Shaping an antibody against a Cro/CI family regulator

The starting design is an antibody Fv that sits against a mostly helical face of its target, a Cro/CI family transcriptional regulator from Neisseriaceae. Nothing here is measured: every structure and outcome is a computed prediction.

Target sequence: MDIREYFTKHPGSQLALAKLLNVTPGFVNHLVMGRRPVPIKYCLQIERYTEGKVTRRDLRPNDFAQIWPELAA

Starting design: VH: QVQLVQSGAEVKKPGSSVKVSCKASGGTFKNGLFIWVRQAPGQGLEWMGRINPILGTANYAQKFQGRVTITADKSTTTAYMELSSLRSEDTAVYYCAREEVSGDGIYIDDWGQGTLVTVSS VL: DIQMTQSPSTLSASVGDRVTITCRASQSVYYWLAWYQQKPGKAPKLLIYKASTLYSGVPSRFSGSGSGTEFTLTISSLQPDDFATYYCQQNLELTGTFGQGTKLEIK

Structure prediction before any mutation:
Amino acid sequence: MDIREYFTKHPGSQLALAKLLNVTPGFVNHLVMGRRPVPIKYCLQIERYTEGKVTRRDLRPNDFAQIWPELAA
Amino acid sequence: QVQLVQSGAEVKKPGSSVKVSCKASGGTFKNGLFIWVRQAPGQGLEWMGRINPILGTANYAQKFQGRVTITADKSTTTAYMELSSLRSEDTAVYYCAREEVSGDGIYIDDWGQGTLVTVSS
Amino acid sequence: DIQMTQSPSTLSASVGDRVTITCRASQSVYYWLAWYQQKPGKAPKLLIYKASTLYSGVPSRFSGSGSGTEFTLTISSLQPDDFATYYCQQNLELTGTFGQGTKLEIK
Repeated sequence: MDIREYFTKHPGSQLALAKLLNVTPGFVNHLVMGRRPVPIKYCLQIERYTEGKVTRRDLRPNDFAQIWPELAA
Repeated sequence: QVQLVQSGAEVKKPGSSVKVSCKASGGTFKNGLFIWVRQAPGQGLEWMGRINPILGTANYAQKFQGRVTITADKSTTTAYMELSSLRSEDTAVYYCAREEVSGDGIYIDDWGQGTLVTVSS
Repeated sequence: DIQMTQSPSTLSASVGDRVTITCRASQSVYYWLAWYQQKPGKAPKLLIYKASTLYSGVPSRFSGSGSGTEFTLTISSLQPDDFATYYCQQNLELTGTFGQGTKLEIK
């Protein structure tokens, strides 16, 4: 599922993700709203945070196969 | 249900340092943070610090800033807590724990067995 | 660091009593508050998270309420197994602070 859709269904959980990533709530909001690309180093943790509902492929749809070749299958 | 196994009890002299290890096994650590909490005899729980073992970022309680260092080895899923300049009031049981951080909530659901550190003059 | 203050520090009660423990935060933690039970010589056990969500396997006589700066833990009918020390913890910030504890003793 799209990251914005996830946080629409889980209001208030952006603060927990900011804690996990050690970033500001504002930075998380920019990622969720699509105002900046999700950094590669955070993608696995966001996937795990959402219990697989938002995948690394969902986060990087245009280049996931280059970043994680094991996912290109 | 991850198992957290800590290193054994230690007796230390004032002014020295102690390093306690905490290895996670038996389950998935997932989005866990390693948390370090201590408890002096007859006293309450005292939050010391945390580390994200994947990102390597650590944060410390103000009281311990400058004396505590928390590190992690993500290849072994092991955290380490080092407390320097030990004093008698640092005598306590030191716990490591796993804090779950997910869309479902934040909570500490797995605790190590505790490591007794005795600082004797 | 957000300071957490519990009251009372010690509470004496009898089996069957309704018990309420209060936790106050120095600034709003919204609903990011957890409750733990600890018995002597044991690691703490999680009871409640997100202020009011009962952790799996915890008896339904435990309940939590509150938001912002004021929170309560309630035991509706005290059992012999419930004599322990109880801690609240805020986990909004990176530095997750505990209250000083409430010792629940048999009267």

Numbering runs sequentially along each chain and follows no antibody scheme. Antibody residues are marked VH or VL, and unmarked residues belong to the target.

The interface centres on Lys19, which forms a salt bridge with VH Glu99 and hydrogen bonds with the backbones of VL Asn91 and VL Glu93. Nearby, VH Val101 covers Ala16 and Leu20. The VH loops also reach the helix carrying Tyr42, Gln45, Arg48 and Tyr49.

Q: In round 1, what do VH S102T and VL W32Y do?

A: Predicted affinity increases, and both changes are kept. In CDR-L1, tyrosine preserves the tryptophan's contact with Ala16 and adds a hydrogen bond to the Gly12 backbone. VH Thr102, like the serine, only grazes Ala16 and Tyr49, while VH Asp104 gains a hydrogen bond to His10. Tyrosine looks the likelier contributor, but neither change is tested alone.

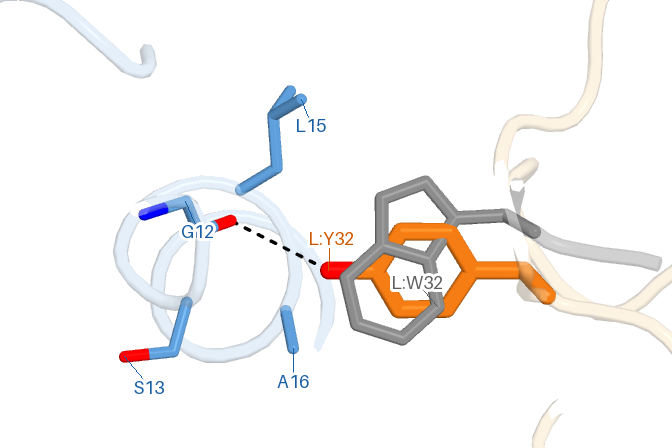
VL W32Y beside Gly12, Leu15 and Ala16, with the old side chain gray, the new one orange and target residues blue. Only one of the repeated predictions is pictured each time, with dashes for its possible hydrogen bonds; the text goes by what most predictions agree on, which may be fewer bonds.

Q: What about VH N52S, I54Y and N59Q, all in CDR-H2?

A: Predicted affinity falls sharply, and no reliable pose emerges. VH Asn52 normally hydrogen-bonds to the Leu20 backbone and Gln45, VH Ile54 rests on Gln45, and VH Asn59 brushes Asn22. Serine may be too short to bridge the helices, or tyrosine too bulky.

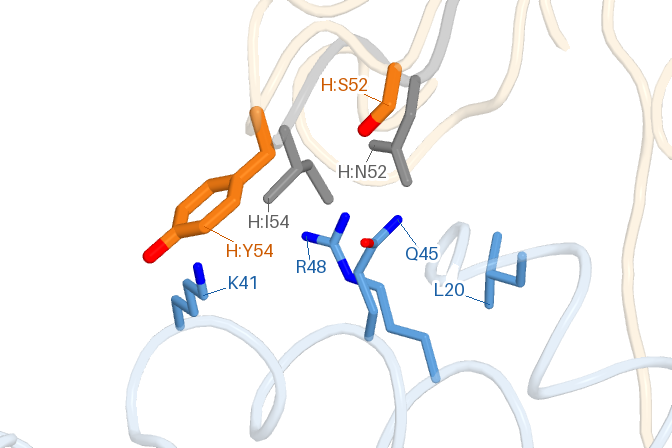
VH I54Y and N52S overlaid on the earlier pose, near Leu20, Lys41 and Gln45.

Q: How do VH T102S and VL Y32R fare?

A: The variant is predicted to bind more weakly, in a different pose. The restored serine has no stable contact. Arginine trades the tyrosine's hold on Gly12 and Ala16 for a salt bridge with Glu70, close to the like-charged Arg56.

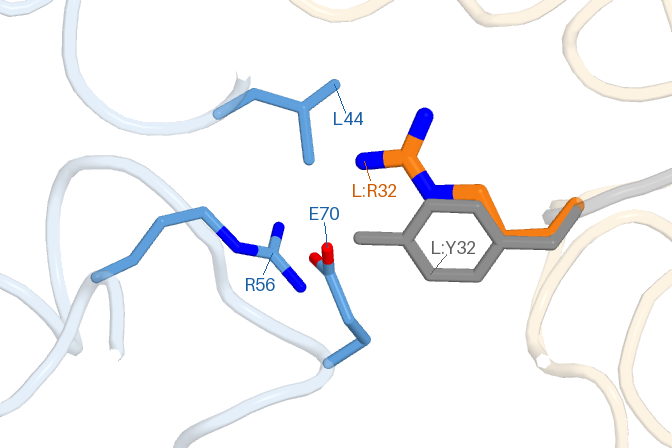
VL Y32R near Arg56 and Glu70, with the old binder overlaid on the new pose.

Q: What does VH G103P do on its own?

A: It outperforms in silico and becomes the best design so far. This CDR-H3 glycine makes a backbone hydrogen bond with Tyr49, whereas proline lies against that residue and may stiffen the loop. VH Asp104 loses its bond to His10, but also its unfavorable closeness to Glu51. Meanwhile, VH Val101 leaves Tyr49 and VL Tyr32 picks up Leu15.

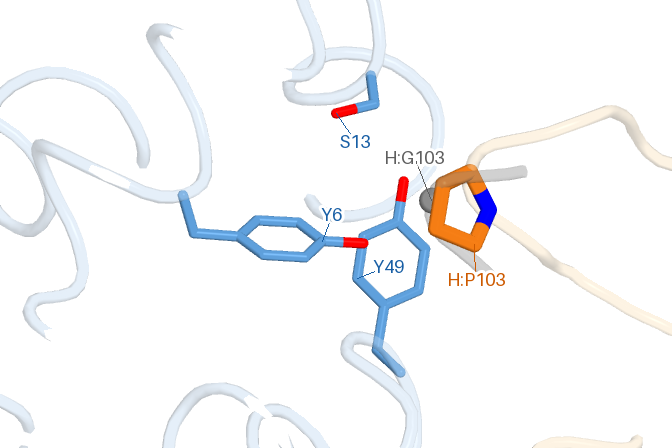
VH G103P with Tyr6, Ser13 and Tyr49.

Q: What happens with VH N52R, T57I and T102S in round 5?

A: The design underperforms badly in silico and cannot be placed with confidence. Long, charged arginine probably cannot reproduce the bonds from VH Asn52 to Leu20 and Gln45. However, VH Thr57, which leans on Asn22, and the peripheral VH Thr102 change too.

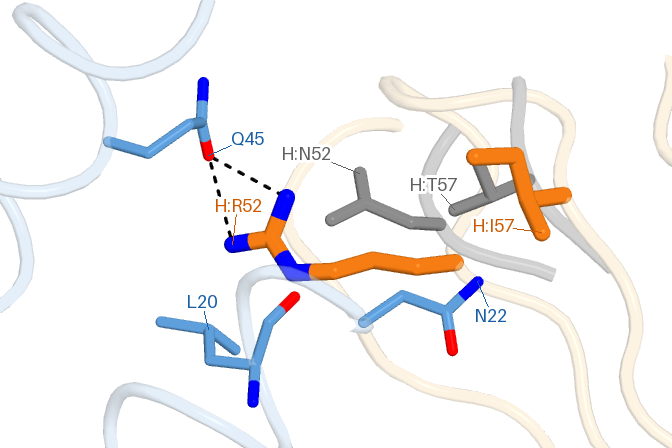
VH N52R and T57I with Leu20, Asn22 and Gln45.

Q: And VH L33F, R50L and I54L?

A: This design is predicted to bind more tightly, and all three changes carry forward. In CDR-H1, VH Leu33 by now only skims Leu20, while the larger phenylalanine covers both Lys19 and Leu20. VH Leu54 keeps the Gln45 contact and adds Leu44. VH Leu50 gives up the arginine's hydrogen bond to the Lys19 backbone. Elsewhere, VH Asn31 gains a bond to Gln45 and VL Tyr30 meets Leu15. Broader nonpolar contact plausibly outweighs the lost bond, though the credit belongs to the set.

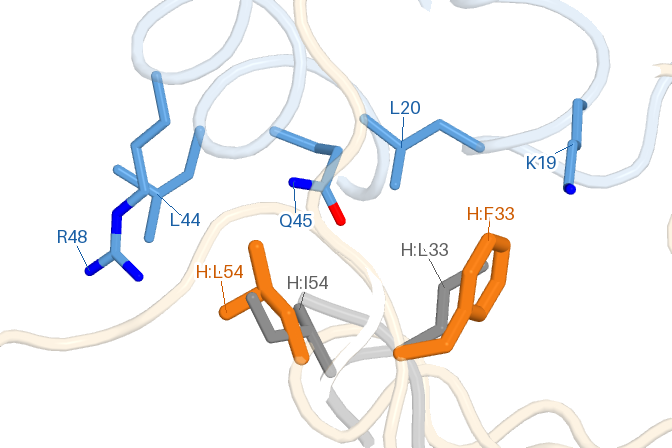
VH I54L and L33F with Lys19, Leu20, Leu44 and Gln45.

Q: What comes of VH N31G and E99W?

A: Predicted affinity decreases steeply, leaving no dependable pose. Glycine removes the side chain of a residue that engages Gln45 and Arg48, and tryptophan cannot replace the glutamate's salt bridge. Leaving Lys19 without its charge partner may be especially costly.

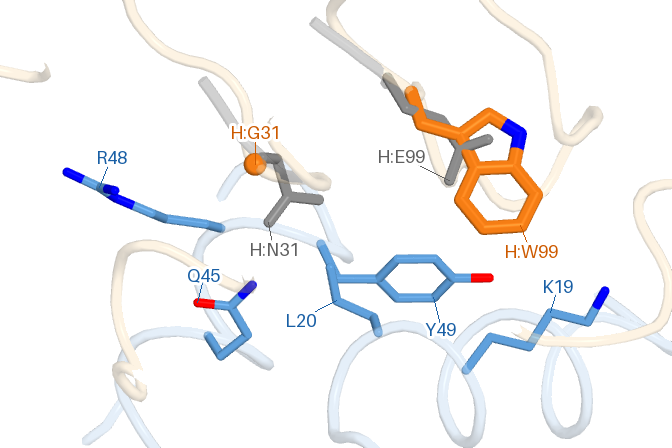
VH N31G and E99W with Lys19, Gln45 and Arg48.

Q: How does round 8 go, with VH G32D, VH N52D and VL Y32A?

A: Predicted binding is far weaker, and the pose is uncertain. The aspartates introduce negative charge near Leu20, and aspartate lacks the hydrogen-bond donor of the asparagine side chain. Alanine removes the ring that now rests on Leu15. Any of these could contribute.

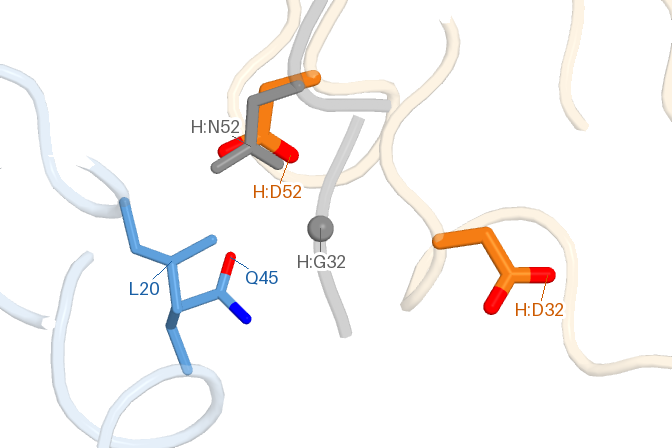
VH N52D and G32D overlaid on the earlier pose, beside Leu20 and Gln45.

Q: What about VH N52M, L55I and N59Q?

A: They underperform by a wide margin in silico, with no convincing pose. Methionine lacks the amide that links Leu20 and Gln45, and isoleucine's earlier branch may disturb the fit of VH Leu55 against Leu21 and Tyr42. VH Asn59 has no lasting contact to lose.

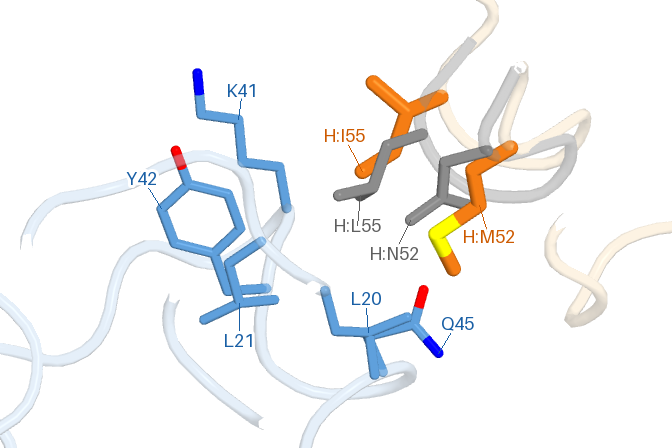
VH L55I and N52M overlaid on the earlier pose, near Leu20, Leu21, Tyr42 and Gln45.

Q: What is the effect of VH D104E?

A: Predicted affinity is essentially unchanged, and the change is not kept. The aspartate has no regular partner, and the longer glutamate only just reaches His10. A new contact between VH Pro103 and Tyr6 brings no clear benefit.

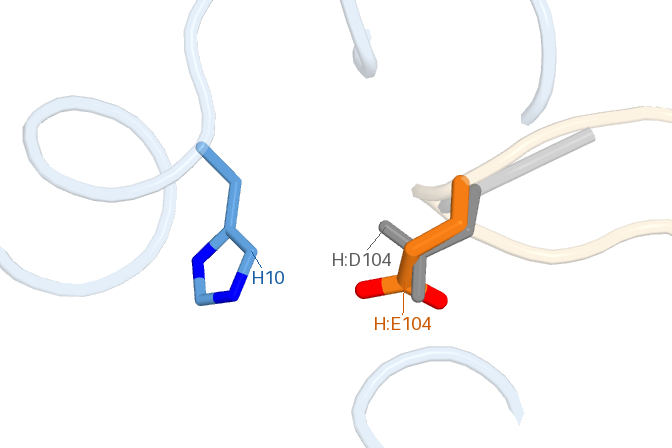
VH D104E beside His10.

Q: How do VH N52Y and VL Y32R fare together?

A: The variant is predicted to bind much more weakly, and its placement is unresolved. A bulky ring may not fit where asparagine bonds to Leu20 and Gln45, while arginine seems a poorer partner than tyrosine for the nonpolar Leu15.

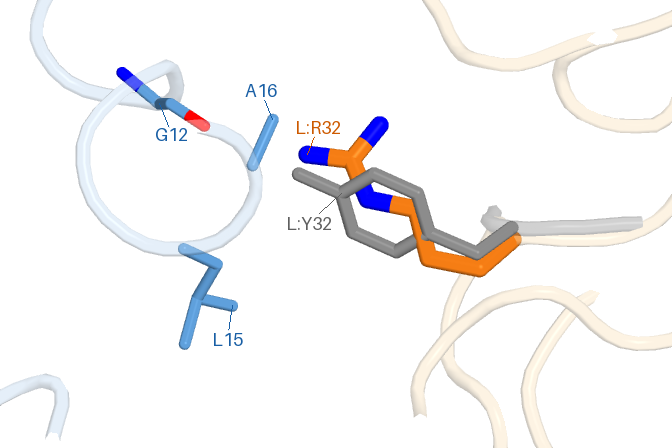
VL Y32R overlaid on the earlier pose, near Gly12, Leu15 and Ala16.

Q: In round 12, what do VH P103W and VL N91D do?

A: Predicted affinity drops heavily, without a trustworthy pose. Tryptophan may crowd the spot where proline meets Tyr49. An aspartate near Lys19 sounds attractive, but VL Asn91 bonds to it through the backbone, so that contact needs no charged side chain.

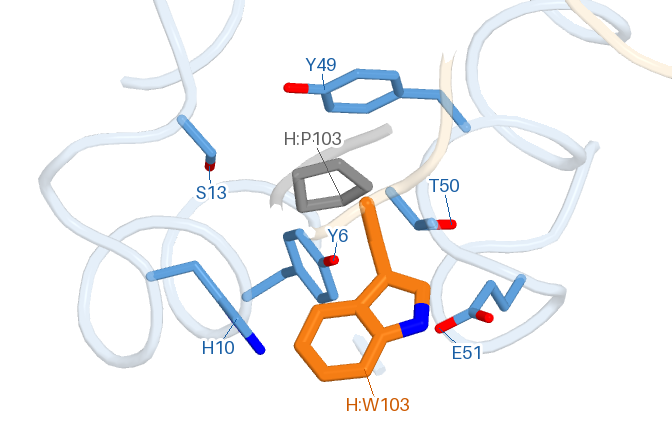
VH P103W overlaid on the earlier pose, near Tyr6, His10 and Tyr49.

Q: What happens with VH L54F, VH P103R and VL L94Y?

A: The design underperforms in silico. Phenylalanine keeps Gln45 but swaps Leu44 for Arg48. Arginine exchanges the proline's Tyr49 contact for a hydrogen bond to His10 and a salt bridge with Glu51. In CDR-L3, tyrosine still lies against Lys19 and Asn22, adding hydrogen bonds to Asn22 and the backbones of Ala18 and Val23. These richer contacts do not explain the decline.

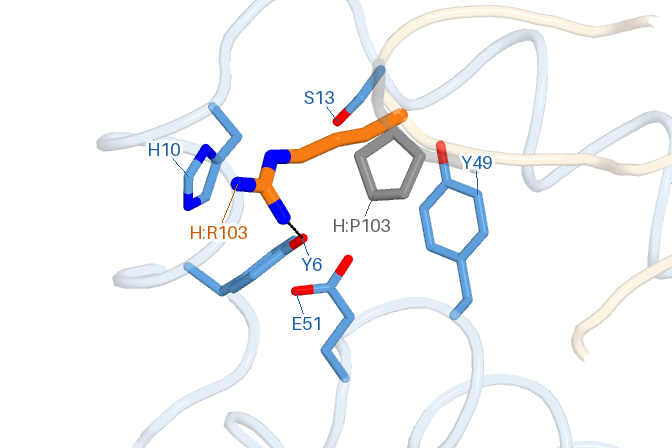
VH P103R with His10, Tyr49 and Glu51.

Q: And VH V101A with VL L94D?

A: Predicted affinity decreases greatly, and no pose is well supported. Alanine shrinks the valine that covers Ala16 and Leu20, while aspartate replaces the leucine against Lys19 and Asn22. Both remove nonpolar surface from the interface's centre, a likely cause.

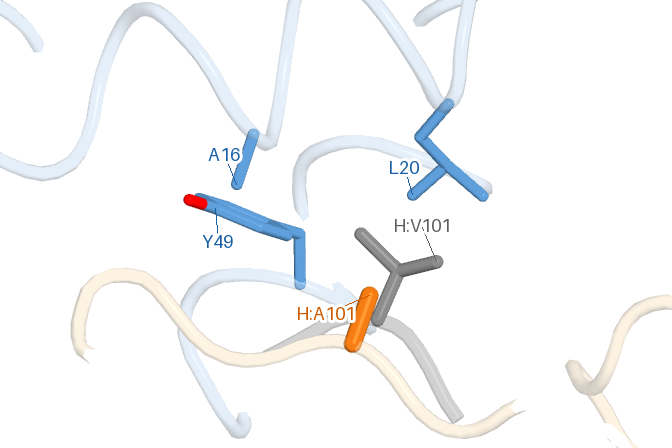
VH V101A overlaid on the earlier pose, near Ala16, Leu20 and Tyr49.

Q: What does VH D109V do?

A: It performs about the same in silico and is set aside. Neither side chain makes a lasting target contact from this part of CDR-H3.

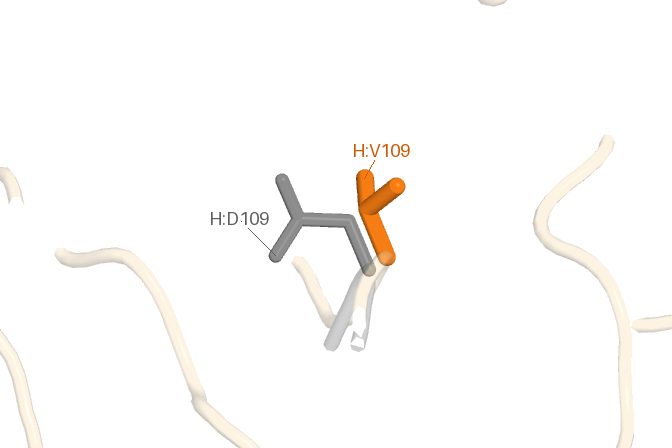
VH D109V, with no target residue close enough to draw.

Q: What is the effect of VH N31W?

A: Predicted affinity decreases. Tryptophan retains the contact with Arg48 but loses the hydrogen bond to Gln45, gaining no new partner in return.

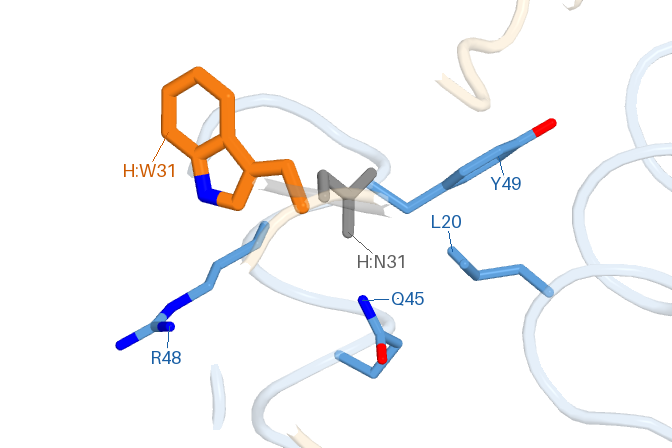
VH N31W with Leu20, Gln45, Arg48 and Tyr49.

Q: What about VH N31V at the same position?

A: Predicted affinity holds roughly level, so asparagine stays. Valine also loses the Gln45 bond, but it keeps Arg48 and adds Leu20 and Tyr49. Nearby, VH Leu55 gains Gln45, VH Val101 gains Tyr49 and VH Leu54 loses Leu44. Compact packing apparently can make up for the missing bond.

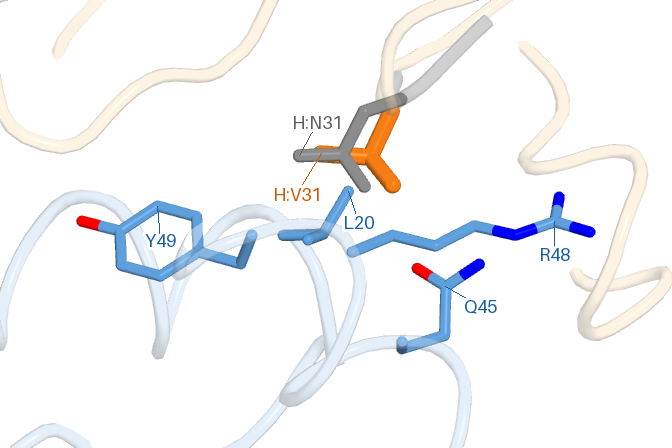
VH N31V with Leu20, Gln45, Arg48 and Tyr49.

The best design overall comes from round 6 and carries VH L33F, R50L, I54L, S102T and G103P, plus VL W32Y. It far outperforms the starting design in silico, with a confidently predicted interface.

Final design: VH: QVQLVQSGAEVKKPGSSVKVSCKASGGTFKNGFFIWVRQAPGQGLEWMGLINPLLGTANYAQKFQGRVTITADKSTTTAYMELSSLRSEDTAVYYCAREEVTPDGIYIDDWGQGTLVTVSS VL: DIQMTQSPSTLSASVGDRVTITCRASQSVYYYLAWYQQKPGKAPKLLIYKASTLYSGVPSRFSGSGSGTEFTLTISSLQPDDFATYYCQQNLELTGTFGQGTKLEIK

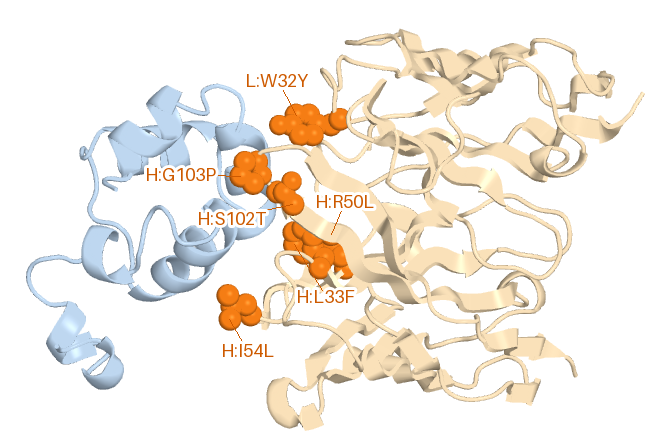
The final complex, with the target pale blue, the binder pale orange and side chains that differ from the start as orange spheres.

So what does this target want? The predictions favor surrounding Lys19 with an acidic partner at VH 99 and backbone hydrogen bonds from VL 91 and VL 93. Around that centre they favor nonpolar and aromatic side chains: VH Phe33 and VH Val101 over Leu20, VH Ile106 on Ala16, VL Leu94 along Lys19, and VL Tyr30, VL Tyr32 and VL Leu92 around Leu15. Against the other helix, the favored set is VH Leu54 on Leu44, VH Leu55 on Tyr42, VH Pro103 on Tyr49, and a compact asparagine or valine at VH 31.

They also favor keeping VH Asn52 as a small polar bridge between the helices. Every variant replacing it fares far worse in silico, although each carries other changes too. Tryptophan at VH 31 is best avoided, and combined changes suggest caution with bulky residues at VH 103, arginine at VL 32 and any loss of central nonpolar contact. Extra hydrogen bonds and salt bridges at the rim do not guarantee higher predicted affinity.